Q: The target is a chagasin domain-containing protein (proteinase inhibitor I42) from Lachnospiraceae: MMNEMETGKSAGGDGMSWVVHEDMKIEMTKGDTPSFAFQAFLPDGSEYEFEEGDSVVFAAKRNKVDPEPAVRIEADVKEKMIRFSEEDTKHLELGKYIWELSLNKSSGYRCTFIANKVLKLTVEVA

The starting design is a 64-residue minibinder: MKKEIEGNILYYVIDPEGNGKKNFYAILKDKKGLITFFFVEPDKSLTEDQIEKVKKAIEKYLNQ

Computed backbone of the complex, before any changes:
């Protein structure tokens, strides 16, 4: 019953929560197909309604300076789901990547809502 | 910059430059293990009242 998410009271003492290593850190076996949901809000607390032409993109790079992401997933904005496919990660090197989540609008507006988080790919069994 | 825990919801307040662009995002892990990311559009500072409204909206979303 203990939730490991609350063990962030390590000797660090910097106000970090239980999830220093789970603070949006995604650990997955490469080639697996996890799904994550998302929801956007307006400042008044109402739900942001995604419009035609909106895209939400999960992207990850091995190094921030890489010209192209190693993982790029366009989310399902109608169901509000980010779905990994086997091909998104099956051929990638193991280890740590830096991921971000952004909203792009047809007007050219782009906002990175979540950035600089770790995606760790681990070995598959076989 | 501070992380806060409210039940199954972790809030991460962002103000990296300390000059008024405050916002946040949040993570919920439900009892079935589904992780949901929450964020606020647009990318500008929020007032304390706006922060509270969005936190309440996230809690309402959790109860669906």
């Amino acid at each position: 019953m203990m939730n490991e998410m609350e063990t962030g009271k390590s000797a660090g003492g910097d106000g970090m929560s239980w999830v220093v290593h789970e603070d949006m850190k995604i650990e997955m076996t490469k080639g697996d197909t996890p799904s994550f949901a998302f929801q956007a809000f307006l400042p008044d607390g109402s739900e942001y309604e995604f419009e035609e032409g909106d895209s939400v993109v999960f992207a990850a790079k091995r190094n921030k300076v890489d010209p192209e992401p190693a993982v790029r997933i366009e989310a399902d904005v109608k169901e509000k789901m980010i779905r990994f496919s086997e091909e998104d990660t099956k051929h990638l090197e193991l280890g740590k990547y830096i991921w971000e989540l952004s909203l792009n609008k047809s007007s050219g507006y782009r906002c990175t809502f979540i950035a600089n988080k770790v995606l760790k790919l681990t070995v598959e069994v076989a | 910059m501070k992380k806060e825990i409210e039940g199954n919801i972790l809030y991460y307040v962002i103000d990296p430059e300390g000059n008024g662009k405050k916002n946040f995002y949040a993570i919920l892990k439900d009892k079935k293990g589904l992780i949901t990311f929450f964020f606020v559009e647009p990318d500008k500072s929020l007032t304390e009242d706006q922060i509270e409204k969005v936190k309440k909206a996230i809690e309402k979303y959790l109860n669906q």

Where do they meet?

A: All structures and outcomes here come from model predictions, not from experiments. The binder's fourth strand pairs with the target backbone at Ala37, Gln39 and Phe41. Target Met24, Leu103, Phe113 and Ile114 form a hydrophobic surface alongside, and the binder's helix rests against target Phe41 and Pro43. Each variant is compared with the parent sequence, meaning the best design so far.

Q: What does p.Glu41Val do?

A: It is predicted to strengthen binding and enters the parent sequence. Just past the fourth strand, valine keeps the backbone hydrogen bond to target Phe41 and the packing against Tyr48, Leu103 and Phe113. Glutamate's salt bridge to target Lys105 and hydrogen bond to Tyr109 disappear, and the binder shifts. A nonpolar side chain probably suits this hydrophobic patch enough to outweigh those losses.

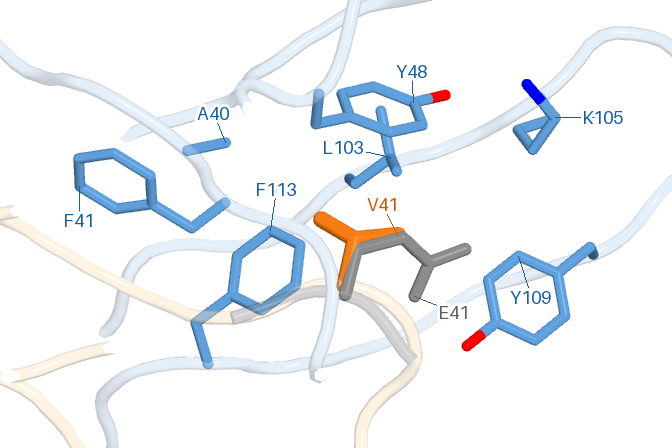
The p.Glu41Val change, with the old side chain gray, the new one orange and target residues, including Tyr48, Leu103 and Phe113, blue. Only one of the repeated predictions is pictured each time, with dashes for its possible hydrogen bonds; only those that persist from model to model count as bonds in the text.

Q: How about p.Tyr11Asn with p.Val40Phe?

A: Predicted affinity is much lower, so neither stays. In the second strand, Asn11 still touches target Glu22 and adds a hydrogen bond to its backbone. In the fourth, residue 40 switches from target Pro43 to Phe41. The ring may be too bulky, but either change could be responsible.

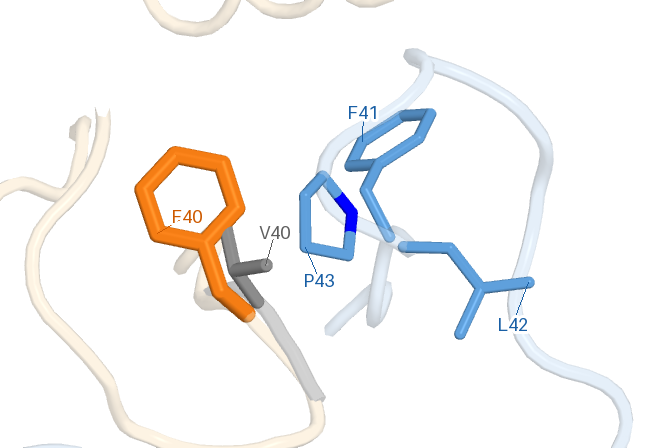
The p.Val40Phe change beside target Phe41, Leu42 and Pro43.

Q: And p.Lys21Thr?

A: It is predicted to be tolerated, with no gain to carry forward. The loop lysine only grazes target Thr112, and threonine has no lasting contact, so little seems at stake. The binder repositions, bringing its Lys3 and Tyr12 against target Glu22 in place of its Tyr11.

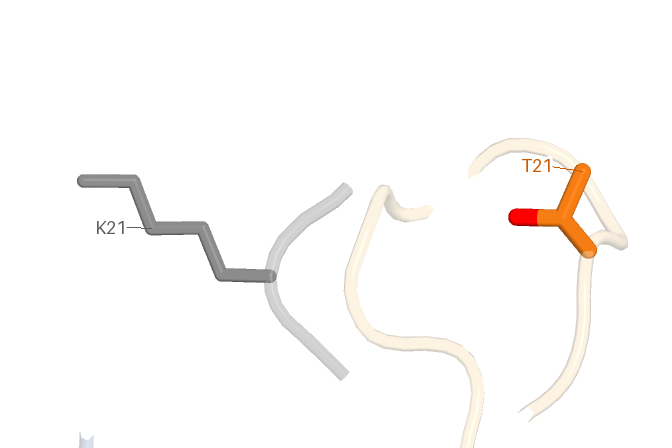
The p.Lys21Thr change, with the earlier binder superimposed on the new pose.

Q: What happens with p.Lys29His and p.Val41Ile?

A: Predicted affinity is about the same, and the parent sequence stands. Third-strand residue 29 trades a salt bridge with target Asp14 for a hydrogen bond to the Val20 backbone. Binder Ile41 keeps target Tyr48 and Phe113 while exchanging Leu103 for Ala40, consistent with either branched hydrophobic residue fitting.

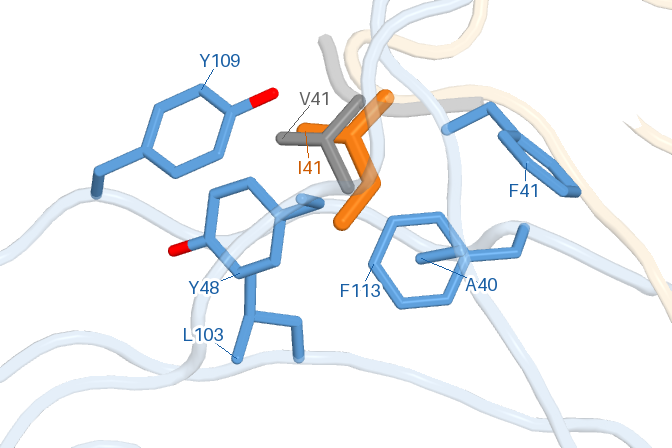
The p.Val41Ile change among target Ala40, Tyr48, Leu103 and Phe113.

Q: What about p.Phe39Lys?

A: It is predicted to be severely damaging and is dropped. Binder Phe39, in the fourth strand, nestles against target Phe38, Ala40, Leu101 and Phe113 while its backbone pairs with Gln39 and Phe41. With lysine, no reliable bound arrangement emerges, probably because burying a charge there is costly.

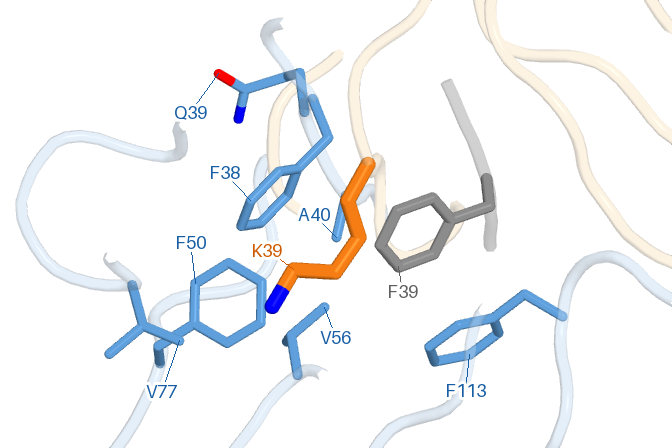
The p.Phe39Lys variant overlaid on the earlier pose, near target Phe38, Ala40 and Phe113.

Q: How do p.Lys29Asn and p.Thr36Tyr fare?

A: The pair is predicted to be neutral and is not kept. Binder residue 29 loses its salt bridge to target Asp14, suggesting that link is dispensable. In the fourth strand, Tyr36 retains threonine's contact with target Ala37 but not Phe38. Contacts gained elsewhere, such as binder Leu34 against target Ala37, may compensate.

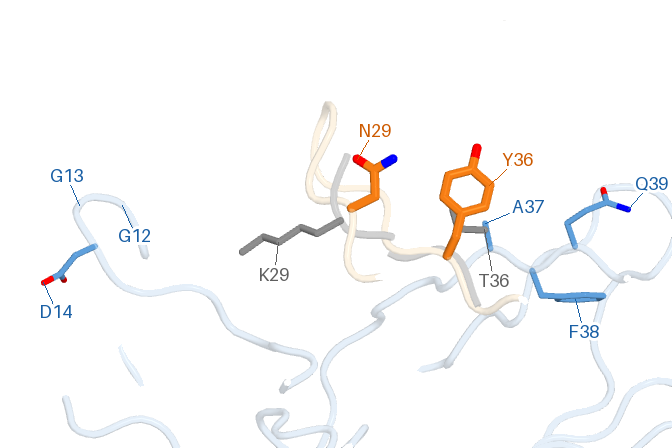
The p.Lys29Asn and p.Thr36Tyr changes with target Asp14, Ala37 and Phe38.

Q: And p.Phe39Lys together with p.Val41Glu?

A: The modelled interface deteriorates sharply, and both are discarded. The parent's Phe39 and Val41 cover target Leu101, Leu103 and Phe113, whereas the charged pair gives no dependable placement. Lysine alone already does that, so glutamate's share is unclear.

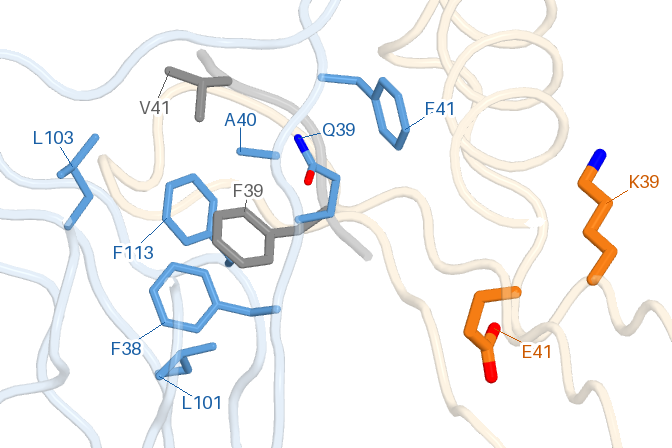
The p.Phe39Lys and p.Val41Glu variant overlaid on the earlier pose, near target Leu101, Leu103 and Phe113.

Q: What does p.Phe38His do?

A: Predicted affinity hardly moves, so phenylalanine stays. On the other face of the fourth strand, histidine lies against target Gln39 and Phe41 just as phenylalanine does. A more polar flat ring apparently serves equally well.

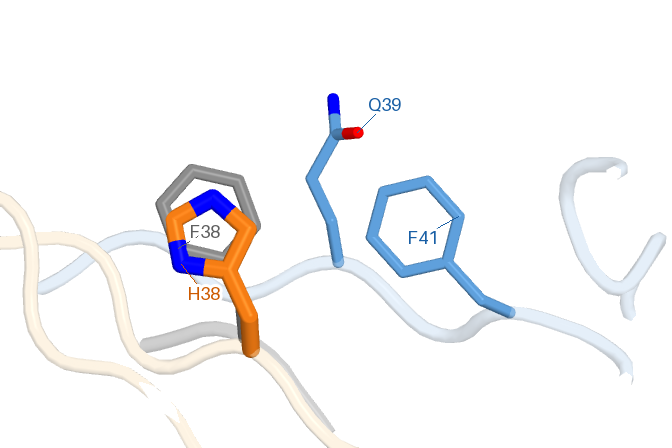
The p.Phe38His change beside target Gln39 and Phe41.

Q: How about p.Lys21Tyr with p.Gln50Thr?

A: They are predicted to be tolerated, without displacing the parent sequence. Binder Tyr21 gives up a marginal contact with target Thr112, and Thr50 in the helix meets target Pro43 as glutamine does. Binder Leu46 and Val54 lose touch with that proline at no evident net cost.

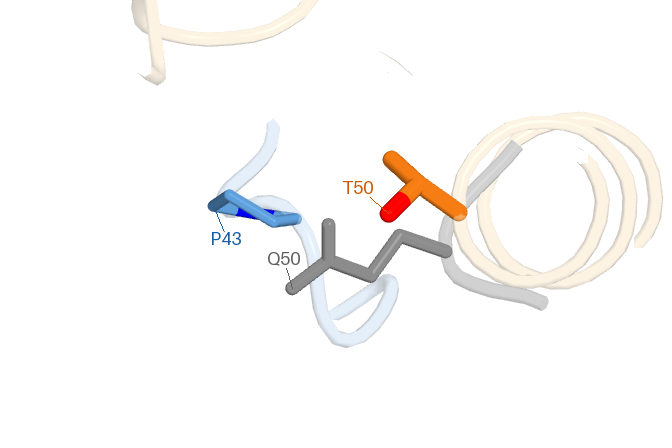
The p.Gln50Thr change beside target Pro43.

Q: And p.Pro42Leu?

A: Binding is predicted to stay much the same, and the change is left out. This loop residue exchanges packing against target Pro43 for a hydrogen bond from its backbone to target Tyr109, perhaps an even trade.

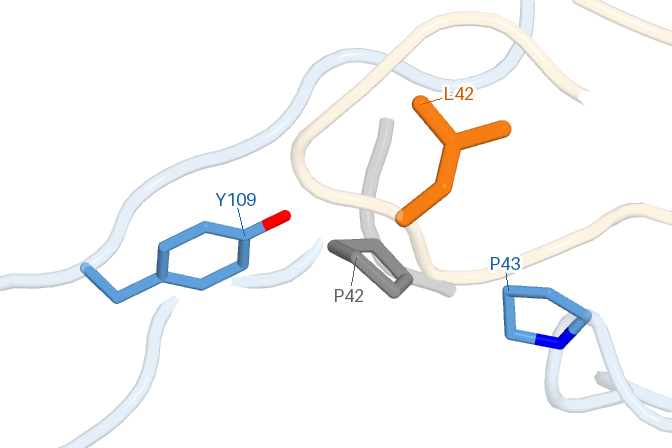
The p.Pro42Leu change with target Pro43 and Tyr109.

Q: What comes of p.Leu10Ile?

A: Predicted affinity is higher, and Ile10 joins the parent sequence. Neither side chain at this second-strand position holds a steady contact with the target here, so contacts do not explain the gain. Isoleucine's preference for strands might help the binder's fold.

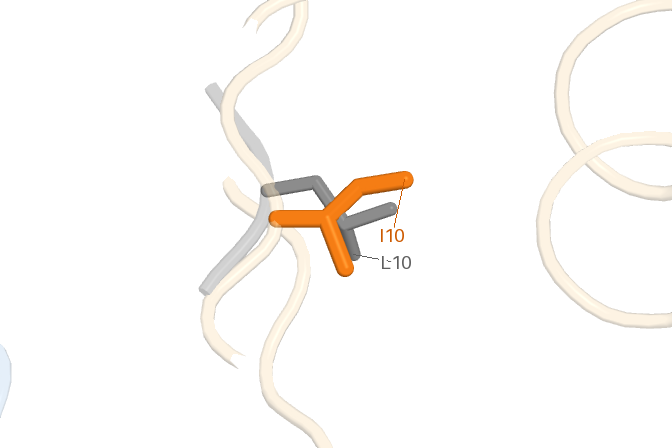
The p.Leu10Ile change, with no target residue near enough to show.

Q: What about p.Phe37Val with p.Phe39Lys?

A: This variant is predicted to weaken binding greatly and is set aside. Binder Phe37, also in the fourth strand, normally reaches target Met24, Phe36, Ile82, Trp99 and Ile114. With both rings replaced, the binder finds no convincing position. Since Lys39 suffices for that, valine's own effect is unknown.

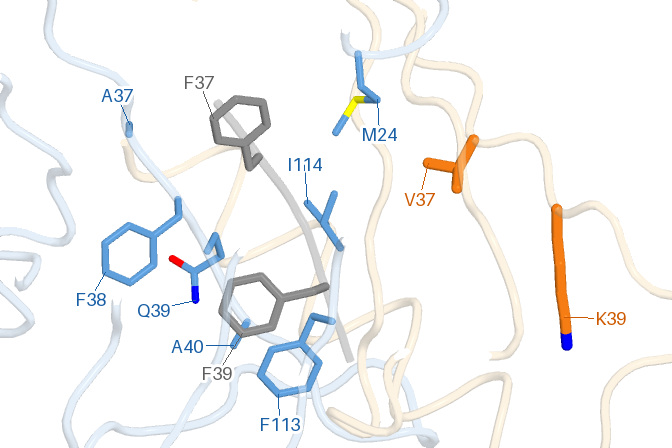
The p.Phe37Val and p.Phe39Lys variant overlaid on the earlier pose, near target Met24, Phe38, Phe113 and Ile114.

Q: And p.Phe38Asp?

A: Predicted affinity is far lower, so the parent sequence remains. Phenylalanine's packing against target Gln39 and Phe41 gives way to an uncertain pose. Given that histidine is tolerated, the likely problems are aspartate's charge, lack of a ring and poor fit to strands.

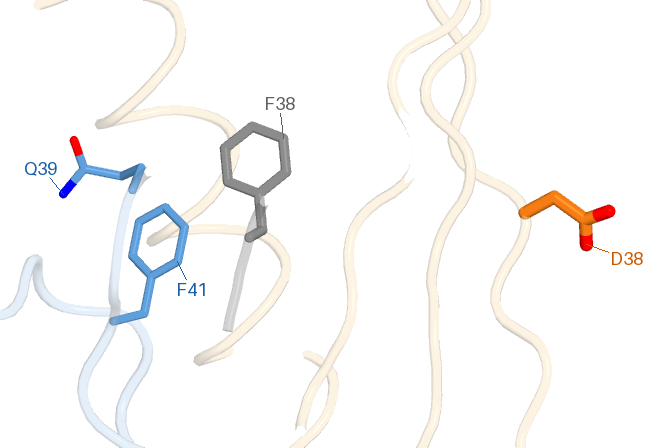
The p.Phe38Asp variant overlaid on the earlier pose, beside target Gln39 and Phe41.

Q: How do p.Leu28Tyr and p.Pro42Ser fare?

A: The modelled interface improves, and both carry forward. Third-strand residue 28 has no stable target contact before or after, and Ser42 preserves the contact with target Pro43. Elsewhere, binder Tyr12 engages target Glu22 and Met24, while binder Tyr11 leaves Glu22 and binder Tyr25 loses its hydrogen bond to target Lys117. The benefit may be indirect and cannot be assigned to either change.

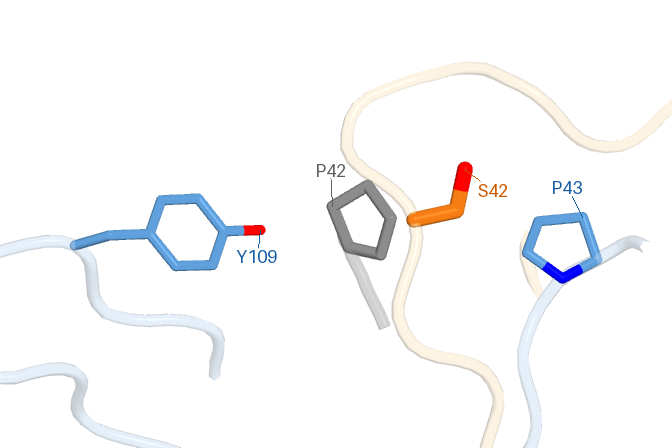
The p.Pro42Ser change with target Pro43 and Tyr109.

Q: What does p.Val40Met do?

A: It is predicted to weaken binding, so valine stays. Methionine contacts target Phe41 instead of Pro43, as phenylalanine does at this position. That suggests a compact side chain fits best beside the proline.

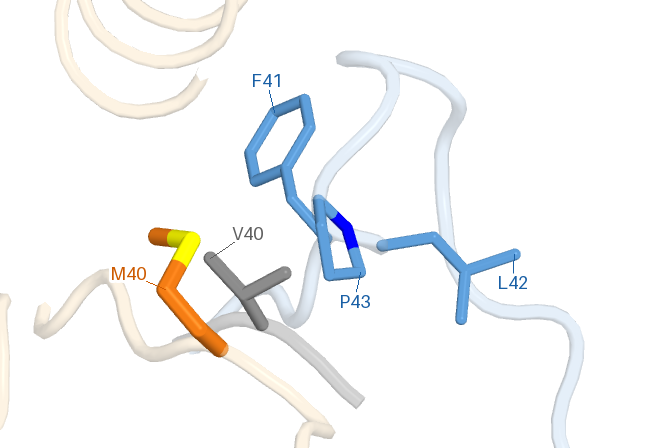
The p.Val40Met change beside target Phe41, Leu42 and Pro43.

Q: How about p.Phe39Gln with p.Val54Ser?

A: The pair is predicted to be damaging and is not retained. Binder Gln39 keeps the backbone pairing and touches target Phe113 and Ile114, but loses Phe38 and Ala40. In the helix, valine's packing against target Phe41 and Pro43 dwindles to serine brushing Leu42 and Pro43. Reduced hydrophobic contact at either position could explain the decline.

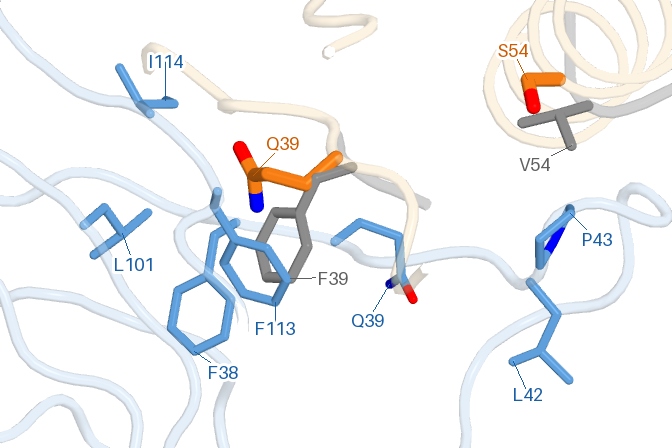
The p.Phe39Gln and p.Val54Ser changes with target Phe38, Pro43, Phe113 and Ile114.

Q: And p.Ile14Glu with p.Glu59Lys?

A: Together they are predicted to be advantageous, and both enter the parent sequence. Second-strand residue 14 swaps packing against target Phe113 for a salt bridge with Lys117, while binder Glu17 and Asn23 gain hydrogen bonds to target Thr112. Helix residue 59 makes no persistent target contact in either form. The salt bridge is a plausible contributor, though no variant isolates it.

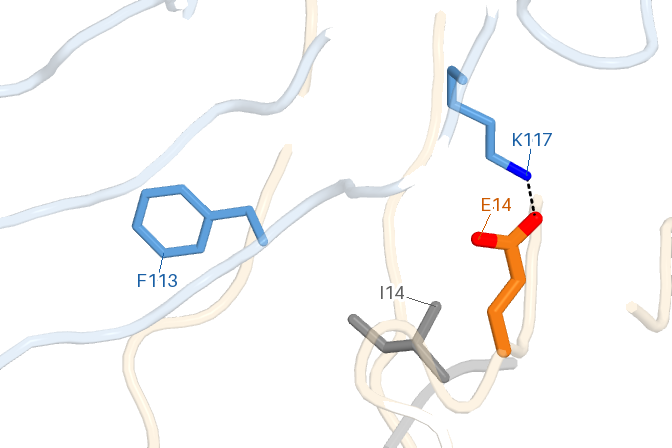
The p.Ile14Glu change with target Phe113 and Lys117.

Q: Which design is best overall?

A: The one carrying p.Leu10Ile, p.Ile14Glu, p.Leu28Tyr, p.Glu41Val, p.Pro42Ser and p.Glu59Lys. Its predicted affinity is far higher than the starting design's, and its interface is modelled with confidence.

Its sequence is: MKKEIEGNIIYYVEDPEGNGKKNFYAIYKDKKGLITFFFVVSDKSLTEDQIEKVKKAIKKYLNQ

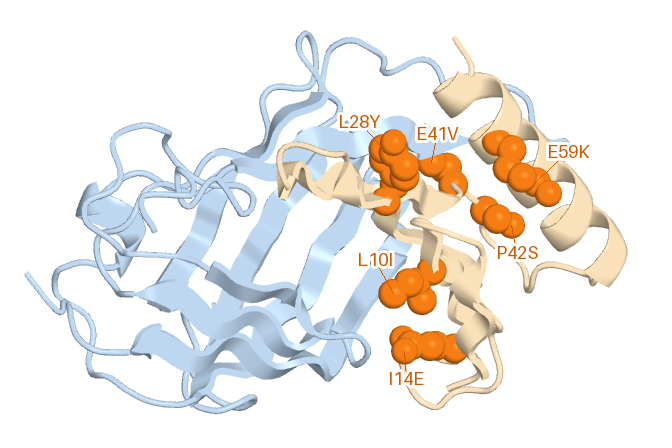
The whole final complex, with the target pale blue, the binder pale orange and side chains that differ from the start as orange spheres.

Q: What does this target want from a binder?

A: The predictions favor a strand paired with target Ala37, Gln39 and Phe41, with hydrophobic side chains covering the adjacent surface. On the binder, that means Phe39 and a branched nonpolar residue at 41 against target Phe113, a flat ring at 38 and compact valine at 40. Binder Phe37 and Val54 add packing, although neither is changed alone.

Around this core, the predictions favor binder Ile10, Tyr28 with Ser42, and Lys59 with Glu14, which faces target Lys117. Binder positions 21, 29, 36 and 50 appear permissive. The things to avoid are lysine at 39, aspartate at 38, glutamate at 41, larger side chains at 40, and polar replacements at 39 and 54 together.